Designing an antibody against Bud emergence protein 1

The surface this antibody covers on Bud emergence protein 1, from Saccharomycetales, is built from strands, loops and short stretches of helix. It mixes exposed aromatic and aliphatic side chains with acidic and basic ones. Every structure and binding effect described here is a computed prediction, and nothing has been measured.

Target sequence: GPLGSLYAIVLYDFKAEKADELTTYVGENLFICAHHNCEWFIAKPIGRLGGPGLVPVGFVSIIDIATGYATGNDVIEDIKSVNLPTVQEWKSNIARYKASNISLGSVE

Starting antibody Fv: VH: QVQLVQSGAEVKKPGASVKVSCKASGYNINAGSIQWVRQAPGQGLEWMGEIDPYFGITEYTENFKDRVTMTRDTSTSTVYMELSSLRSEDTAVYYCARMLLTLEGHLYMDVWGQGTLVTVSS VL: DIQMTQSPSSLSASVGDRVTITCGASENIDDDVNWYQQKPGKAPKLLIYGADSLEDGVPSRFSGSGSGTDFTLTISSLQPEDFATYYCQNSFEKPYTFGQGTKVEIK

Modelled complex:
């Protein structure tokens, strides 16, 4: 099936130190694409240009988009519930899409 | 300035325990896991385990799992490594280090504490 | 557990020499190798991550290469401050084991 994703709200400002990290600010909404060992998320901001970039899991709260509130779950449960890919799976799937000549932009 | 500052040197007798602290400054300690590495005199580096400070989740090598406990106090931006049932072979410098990730999935230890010498002698 | 084997265990070289240190992994670890420099009495310092990526602030005379099981750290023109011990590290899977180290000494 298709790769899962999550939505999150930023709880604490995170200032990127490395090129691959995403600077983000309290109250921003993020689209969550992947995780590494439930410790880091690959995220994209919603409502501004930026990303994808790394954000620590502890800096965000996963939201239930239907209610607009936090899920209230352990983040590991949320990751499993949508089958959020690992960073490596996410990277492999993008490479596979490019190799199959499938345009990612066609999903606009 | 991102730093990891460790507690001072300790002298212990065999059978005792030691608890080494590692305090983060200049960044939020929840950003990246903390690794513990030791180095006996004249020897190489030995990875002991890690702690994810946000969840408190730990993983230890087989050699240490029965004697090591890693904990955290996020309110003071500090993690701790406690090694029990000390023996002379545990004499070493103990380092903490932050582990970061790239978008390509690479892990690396970019910032290290200054090290804590633990001497175990009768 | 993945074992990392460095070669040589020590070497002597002169300022300006090209120095090559190798690291072999006991199984395929893709490009998940880091290299560290350690001077006496100091903590290790990251040089290279992901087999070939240079950490910010590290001089360009340092380079890394390799994938799979065979990895190399190269210093293109050895400087006086490069006399140190160098370690490779598996970052592919836990435990994140280190090689035994290579001591680079002045000739």
């Amino acid at each position: 099936g298709p790769l899962g994703s999550l939505y999150a709200i930023v709880l604490y400002d995170f200032k990127a130190e490395k090129a691959d990290e995403l600077t983000t600010y309290v109250g921003e909404n993020l689209f969550i694409c992947a995780h590494h060992n439930c410790e880091w998320f690959i995220a994209k901001p919603i409502g501004r240009l930026g990303g994808p970039g790394l954000v620590p899991v502890g800096f965000v709260s996963i939201i239930d988009i239907a209610t607009g509130y936090a899920t209230g779950n352990d983040v590991i449960e949320d990751i499993k519930s949508v089958n959020l890919p690992t960073v490596q799976e996410w990277k492999s799937n993008i490479a596979r899409y490019k190799a199959s000549n499938i345009s990612l932009g066609s999903v606009e | 300035q991102v730093q990891l500052v460790q507690s001072g040197a300790e002298v212990k007798k065999p059978g005792a325990s030691v608890k080494v602290s590692c305090k983060a400054s200049g960044y939020n300690i929840n950003a990246g896991s903390i690794q513990w590495v030791r180095q006996a005199p004249g020897q190489g580096l030995e990875w002991m385990g890690e702690i994810d400070p946000y969840f408190g989740i730990t993983e230890y090598t087989e050699n240490f799992k029965d004697r090591v406990t890693m904990t955290r106090d996020t309110s003071t931006s500090t993690v701790y490594m406690e090694l029990s049932s000390l023996r002379s072979e545990d004499t070493a410098v103990y380092y903490c280090a932050r582990m970061l990730l790239t978008l390509e999935g690479h892990l690396y230890m970019d910032v290290w504490g200054q090290g804590t010498l633990v001497t175990v002698s009768s | 557990d993945i074992q990392m084997t460095q070669s040589p265990s020590s070497l002597s070289a002169s300022v300006g020499d090209r120095v090559t240190i190798t690291c072999g992994a006991s199984e395929n670890i893709d490009d998940d190798v880091n290299w560290y420099q350690q001077k006496p009495g100091k903590a290790p310092k990251l040089l290279i991550y992901g087999a070939d990526s240079l950490e910010d602030g590290v001089p360009s005379r340092f380079s890394g290469s390799g994938s799979g099981t065979d990895f190399t750290l190269t210093i293109s023109s050895l400087q006086p401050e490069d006399f140190a011990t160098y370690y490779c590290q598996n970052s592919f899977e836990k435990p994140y084991t280190f090689g035994q180290g290579t001591k680079v000494e002045i000739k």

Antibody residues carry the prefix H: for the heavy chain or L: for the light chain, and residues without a prefix belong to the target. Numbering runs sequentially along each chain and follows no antibody scheme. Each mutant is made from, and compared with, the parent sequence, meaning the best design up to that point.

1. Q: What does H:L103I/Y108F, a pair of mutations in CDR-H3, do? A: The mutant ranks lower and is not kept. In the parent sequence, H:Leu103 makes a backbone hydrogen bond to Asp20 and rests against Asp20, Ile42, Gly53 and Leu54, while H:Tyr108 only grazes Lys18. The mutant cannot be placed reliably on the target, so its contacts are unknown. Isoleucine branches closer to the backbone than leucine and may fit less well, but the two mutations cannot be judged separately here.

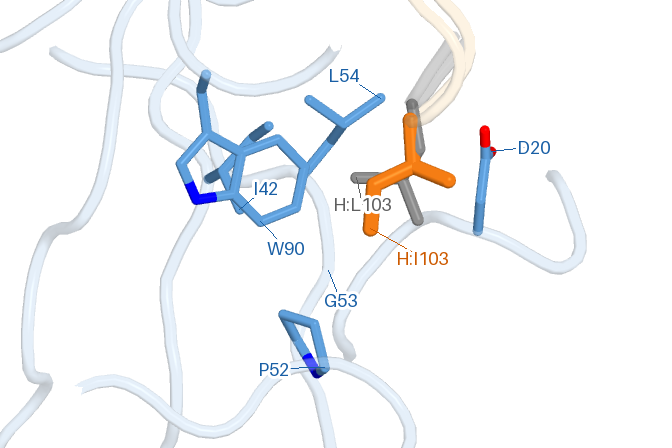
H:L103I beside Asp20, Ile42, Gly53 and Leu54, with the old side chain in gray, the new one in orange and target residues in blue. Here and below, any dashes link polar atoms that lie close in one sampled model; only those that persist from model to model count as bonds in the text.

2. Q: How does H:S33D, in CDR-H1, fare? A: The modelled interaction gets much weaker, and the parent sequence stays. H:Ser33 lies at the edge of contact with Glu39, and the mutant has no dependable binding position. Aspartate is both larger than serine and negatively charged, so crowding or repulsion could be responsible.

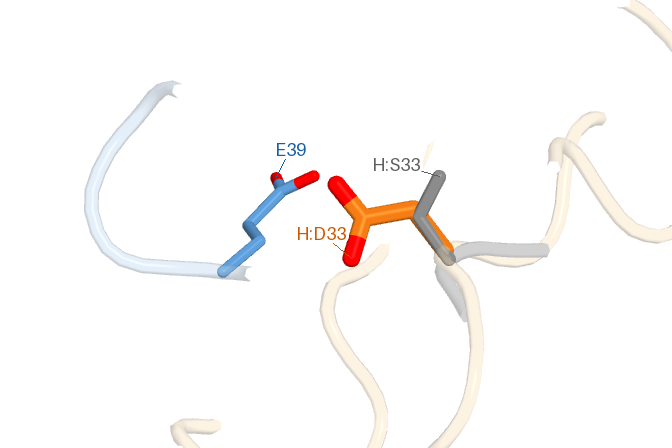
H:S33D near Glu39, with the mutant laid onto the pose of the parent sequence.

3. Q: What happens with H:L103V alone? A: This mutation is expected to hurt, so it is dropped. The prediction does not settle on a bound arrangement. Valine is hydrophobic like leucine, but it is shorter and branches earlier, and it probably cannot span the patch formed by Ile42, Gly53 and Leu54.

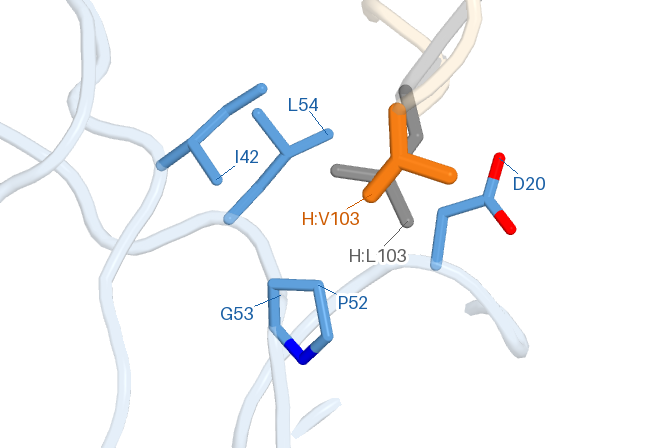
H:L103V with Asp20, Ile42, Pro52, Gly53 and Leu54.

4. Q: Where does H:E104Q, in CDR-H3, rank? A: It ranks below the parent sequence and is set aside. H:Glu104 makes a backbone hydrogen bond to Lys91, and the mutant's placement is too uncertain to show whether that survives. Glutamine keeps roughly the same shape without the charge, which suggests that a negative side chain is useful near this lysine.

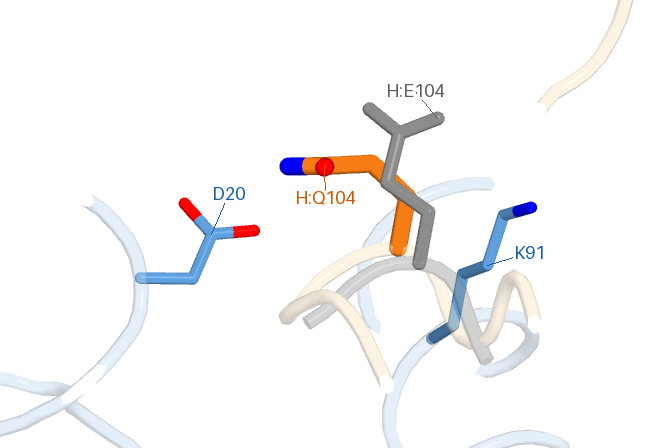
H:E104Q with Asp20 and Lys91.

5. Q: What is the effect of H:I57F, in CDR-H2? A: The modelled interaction gets weaker, and H:Ile57 is retained. It only brushes Ile76, and the phenylalanine mutant yields no trustworthy complex. A rigid ring may be awkward to accommodate here, although so slight a contact offers little explanation.

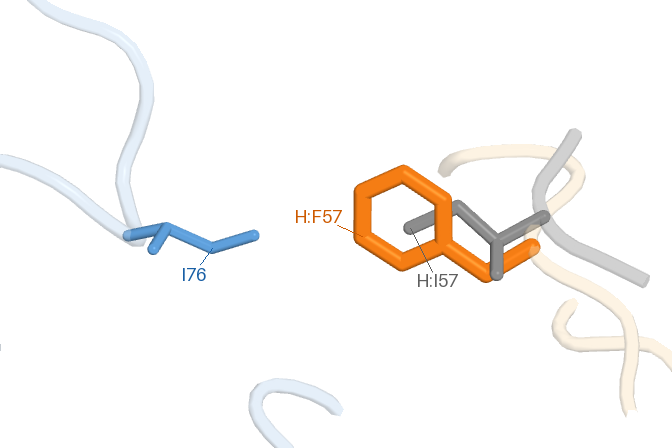
H:I57F next to Ile76.

6. Q: How does the CDR-L1 mutation L:D30T compare? A: It ranks lower, leaving the parent sequence in place. L:Asp30 has no consistent contact with the target, yet with threonine there the antibody's position becomes uncertain. The contacts do not explain this result.

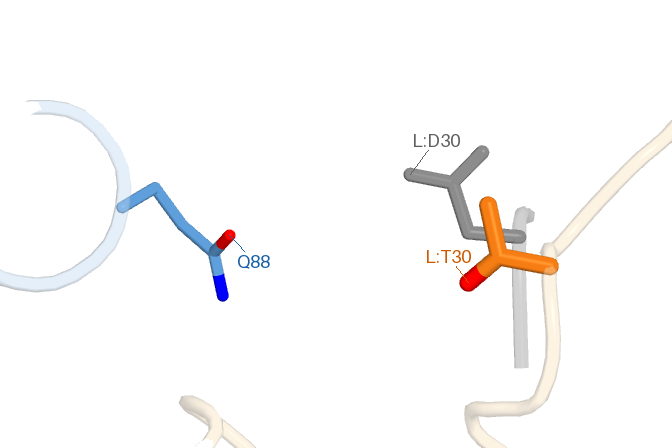
L:D30T with Gln88.

7. Q: What comes of H:N30L/F55Y, which changes CDR-H1 and CDR-H2 together? A: The modelled interaction gets stronger, and this mutant becomes the parent sequence. H:Asn30 only skims Pro56 and Phe59, whereas H:Leu30 settles against Gly58 and Phe59, a nonpolar helical surface that plausibly suits leucine better than an amide. H:Phe55 contacts Val57 and Val75; H:Tyr55 keeps Val75 and trades Val57 for Cys38. Either mutation, or both, could account for the gain.

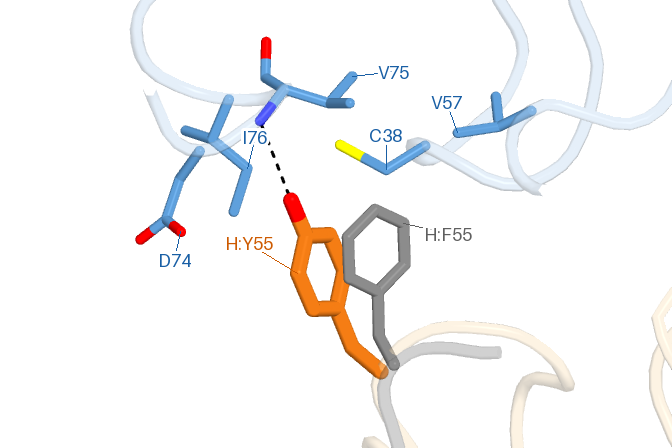
H:F55Y among Cys38, Val57, Asp74, Val75 and Ile76.

8. Q: How does H:S33K, in CDR-H1, fare? A: It ranks far lower and is discarded. Lysine might in principle pair with Glu39, which H:Ser33 scarcely reaches, but no reliable complex emerges. Since aspartate and lysine both do badly despite their opposite charges, the likelier reading is that this position has little room for a larger, charged side chain.

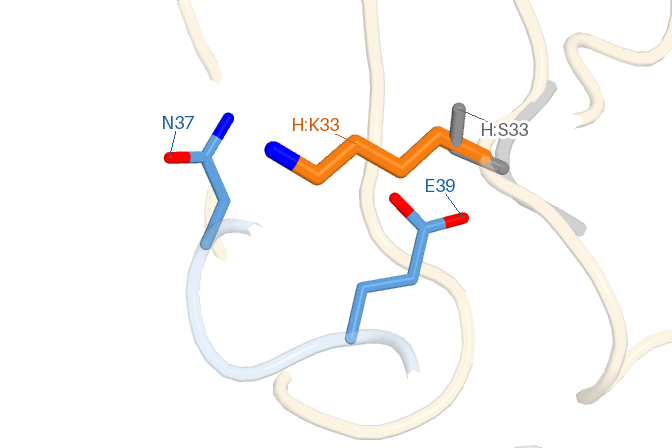
H:S33K near Asn37 and Glu39.

9. Q: What does H:L103N do in CDR-H3? A: It is expected to hurt a great deal, so leucine stays. The mutant's binding position is unresolved. Asparagine branches at the same point as leucine, but it would put a polar amide against Ile42 and Leu54. Taken with the isoleucine and valine mutants, this suggests that the site needs both leucine's shape and its hydrophobicity.

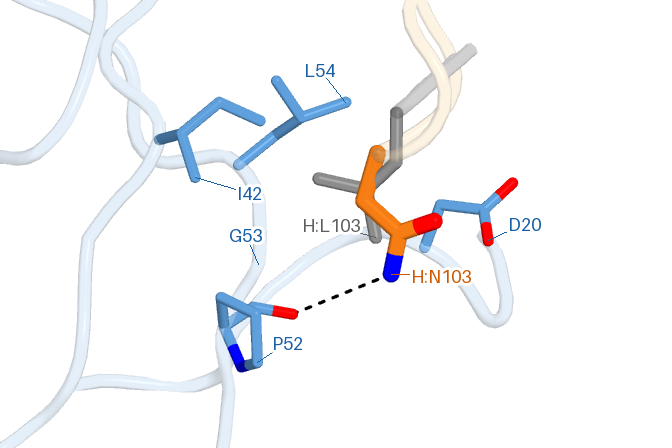
H:L103N with Asp20, Ile42, Pro52, Gly53 and Leu54.

10. Q: What follows from H:L30V/L100G, in CDR-H1 and CDR-H3? A: The modelled interaction gets much weaker, and neither mutation is kept. H:Val30 still meets Phe59 but loses the contact that H:Leu30 makes with Gly58. H:Leu100 lies against Lys18 and Trp40, whereas H:Gly100 makes no lasting contact. Uncovering the tryptophan and loosening the loop with glycine could both be costly, though the share due to each mutation is unknown.

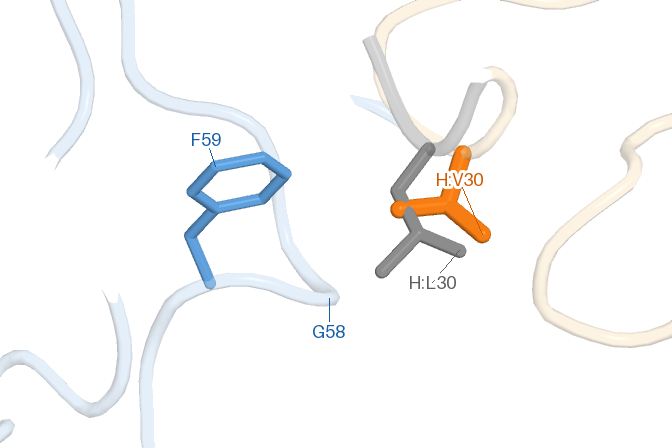
H:L30V beside Gly58 and Phe59.

11. Q: Where does L:D32Y/E55F, in CDR-L1 and CDR-L2, rank? A: The pair ranks lower and goes no further. L:Asp32 has no regular partner on the target, and L:Tyr32 only just reaches Gln88. L:Glu55 forms a salt bridge with Lys18, which L:Phe55 merely grazes, and H:Arg98 now sits close to the like charge of that lysine. Losing the salt bridge is a plausible cause, but that mutation is not tested alone.

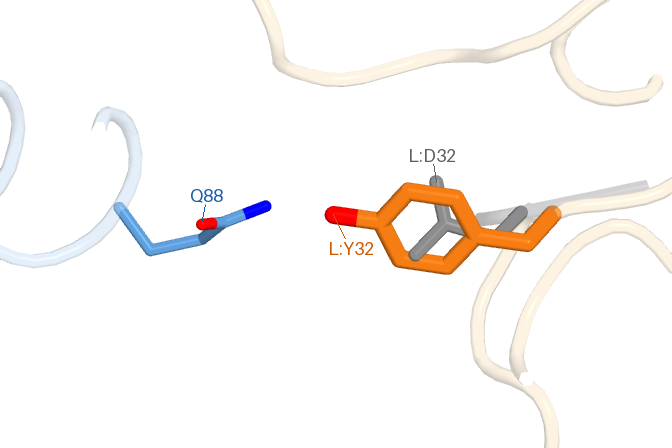
L:D32Y with Gln88.

12. Q: What is the effect of H:L100R, in CDR-H3? A: It is expected to help, and the mutant is the new parent sequence. H:Arg100 gives up leucine's contact with Lys18 but still lies against Trp40, and it adds salt bridges to Glu17 and Glu21. Arginine seems to suit both features, with a long stem to cover the ring and a positive tip to reach the acidic loop. The gain comes even though H:Arg98 is now near the similarly charged Lys18.

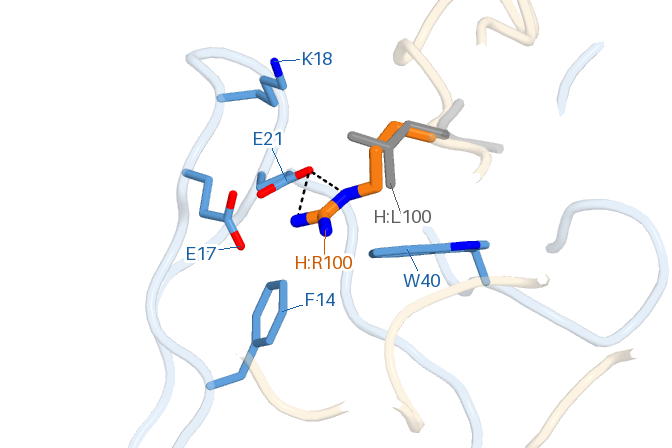
H:L100R among Phe14, Glu17, Lys18, Glu21 and Trp40.

13. Q: What happens with H:L107V, in CDR-H3? A: The ranking is essentially unchanged, so the parent sequence stands. Valine rests on His36 just as leucine does, and elsewhere H:Tyr54 picks up a contact with Val57. The smaller hydrophobic side chain appears to be enough for this histidine.

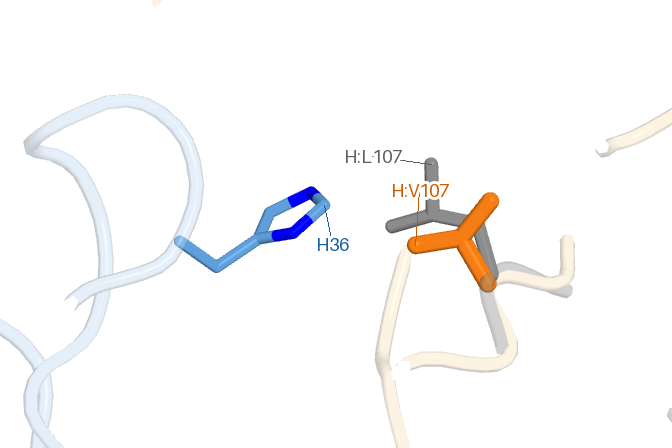
H:L107V against His36.

14. Q: How does H:L103V/Y108L, within CDR-H3, compare? A: This mutant ranks far lower and is not carried forward. H:Val103 keeps the backbone hydrogen bond and its contacts with Asp20 and Leu54, but loses leucine's contacts with Ile42, Pro52 and Gly53. H:Tyr108 lies against Lys18 in this parent sequence, and H:Leu108 falls out of contact. H:Tyr54 gains Val57 and H:Arg98 is no longer close to Lys18, evidently without compensating. The picture fits valine being too short, as in mutant 3, though losing the tyrosine may add to the drop.

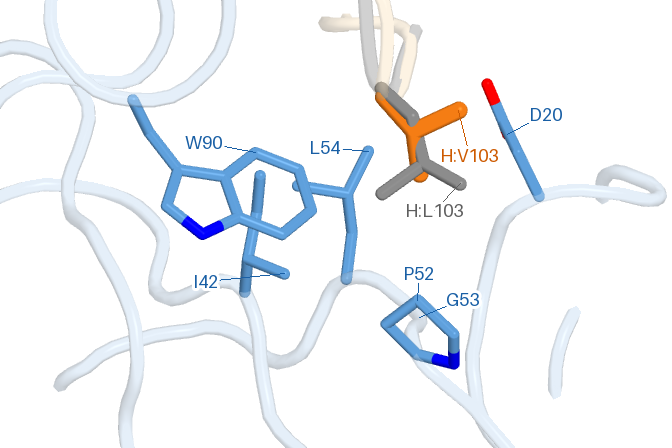
H:L103V with Asp20, Ile42, Pro52, Gly53, Leu54 and Trp90.

15. Q: What comes of H:Y27L/Y108D, in CDR-H1 and CDR-H3? A: Together they are expected to hurt, and both are dropped. H:Leu27 meets Phe14, where H:Tyr27 only brushes Glu17. H:Asp108 loses the tyrosine's contact with Lys18, despite a charge that could attract it. Elsewhere, H:Pro53 gains Glu39 and H:Tyr54 gains Val57 and Val75, while H:Ala31 leaves Phe59. H:Arg98 is no longer near Lys18 but also loses its salt bridge to Glu17. With changes this widespread, the decline cannot be assigned to either mutation.

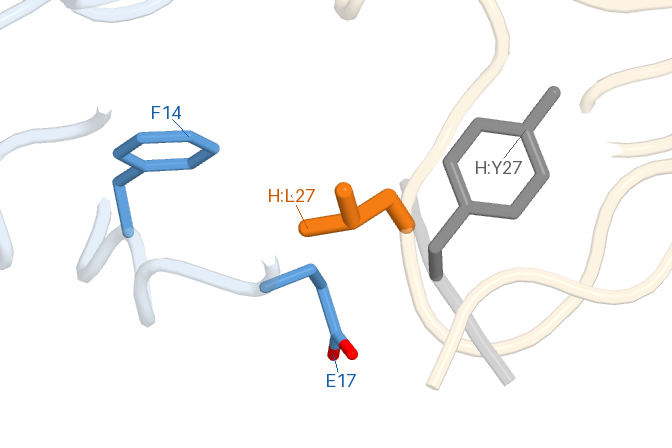
H:Y27L beside Phe14 and Glu17.

16. Q: How does H:D52I, in CDR-H2, fare? A: The modelled interaction gets stronger, and this mutant takes over as the parent sequence. H:Asp52 puts a negative charge close to Glu39, whereas H:Ile52 rests against that residue, probably replacing repulsion with a close fit. Its neighbours also adjust: H:Tyr54 gains Val57 and Val75, and H:Tyr55 leaves Val75 and forms a hydrogen bond to the backbone of Cys38.

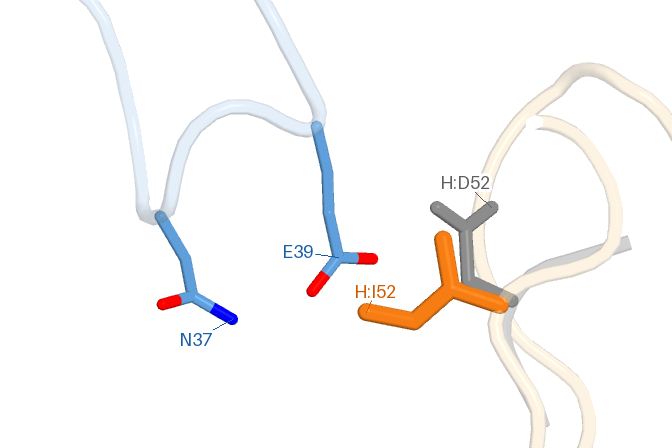
H:D52I next to Asn37 and Glu39.

17. Q: What does H:L107V do in this parent sequence? A: It ranks about level, and leucine is retained. Both side chains contact His36, which again suggests that this position tolerates a modest change in size.

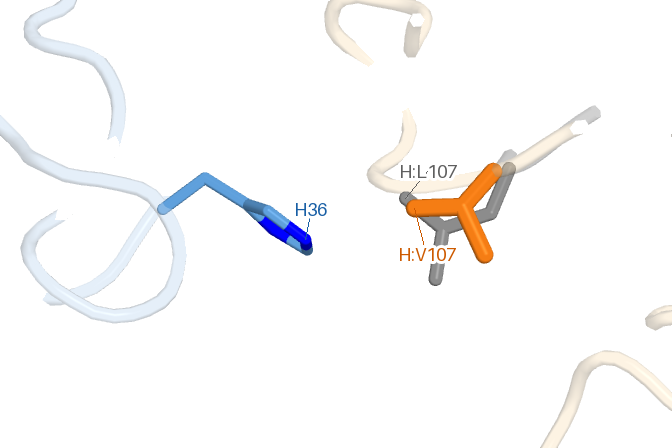
H:L107V against His36.

The best design overall is mutant 16, which carries H:N30L/D52I/F55Y/L100R and an unchanged light chain. It ranks far higher than the starting antibody, and its interface is predicted with confidence.

Final sequence: VH: QVQLVQSGAEVKKPGASVKVSCKASGYNILAGSIQWVRQAPGQGLEWMGEIIPYYGITEYTENFKDRVTMTRDTSTSTVYMELSSLRSEDTAVYYCARMRLTLEGHLYMDVWGQGTLVTVSS VL: DIQMTQSPSSLSASVGDRVTITCGASENIDDDVNWYQQKPGKAPKLLIYGADSLEDGVPSRFSGSGSGTDFTLTISSLQPEDFATYYCQNSFEKPYTFGQGTKVEIK

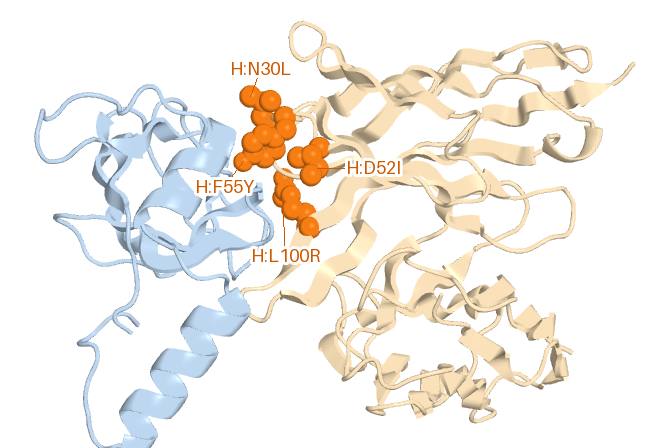
The final complex, with the target in pale blue, the antibody in pale orange and the side chains that differ from the start as orange spheres.

The predictions favor an interface carried mainly by the heavy chain, with CDR-H3 covering the target's strands. Leucine is preferred at H:103, against Ile42, Gly53 and Leu54, with its backbone bonded to Asp20. H:Leu101 covers His36, Trp40 and Leu54, though it is never varied, and H:107 accepts either leucine or valine.

Around this core, the predictions favor matched charges. H:Arg100 covers Trp40 while pairing with Glu17 and Glu21, and H:Arg98 also pairs with Glu17. Lys18 is met by the acidic H:Asp110 and L:Glu55 and by the ring of H:Tyr108, a residue changed only alongside others. Glutamate is preferred to glutamine at H:104, where it forms a salt bridge with Lys91 in the final model.

Beside Glu39, the predictions favor nonpolar isoleucine at H:52 and a small serine at H:33. H:Tyr54 and H:Tyr55 cover the neighbouring surface of Cys38, Val57, Val75 and Ile76. H:Leu30 and H:Tyr55 are supported only as a pair, and the leucine is not among the final model's steady contacts.

The changes to avoid, by these predictions, are a shorter, earlier-branching or polar side chain at H:103, a charged one at H:33, an acid at H:52 and phenylalanine at H:57. Threonine at L:30 is also disfavored, for unclear reasons. Removing the side chain that covers Trp40 from H:100, or stripping Lys18 of its partners, looks risky too, although that evidence comes from paired mutations.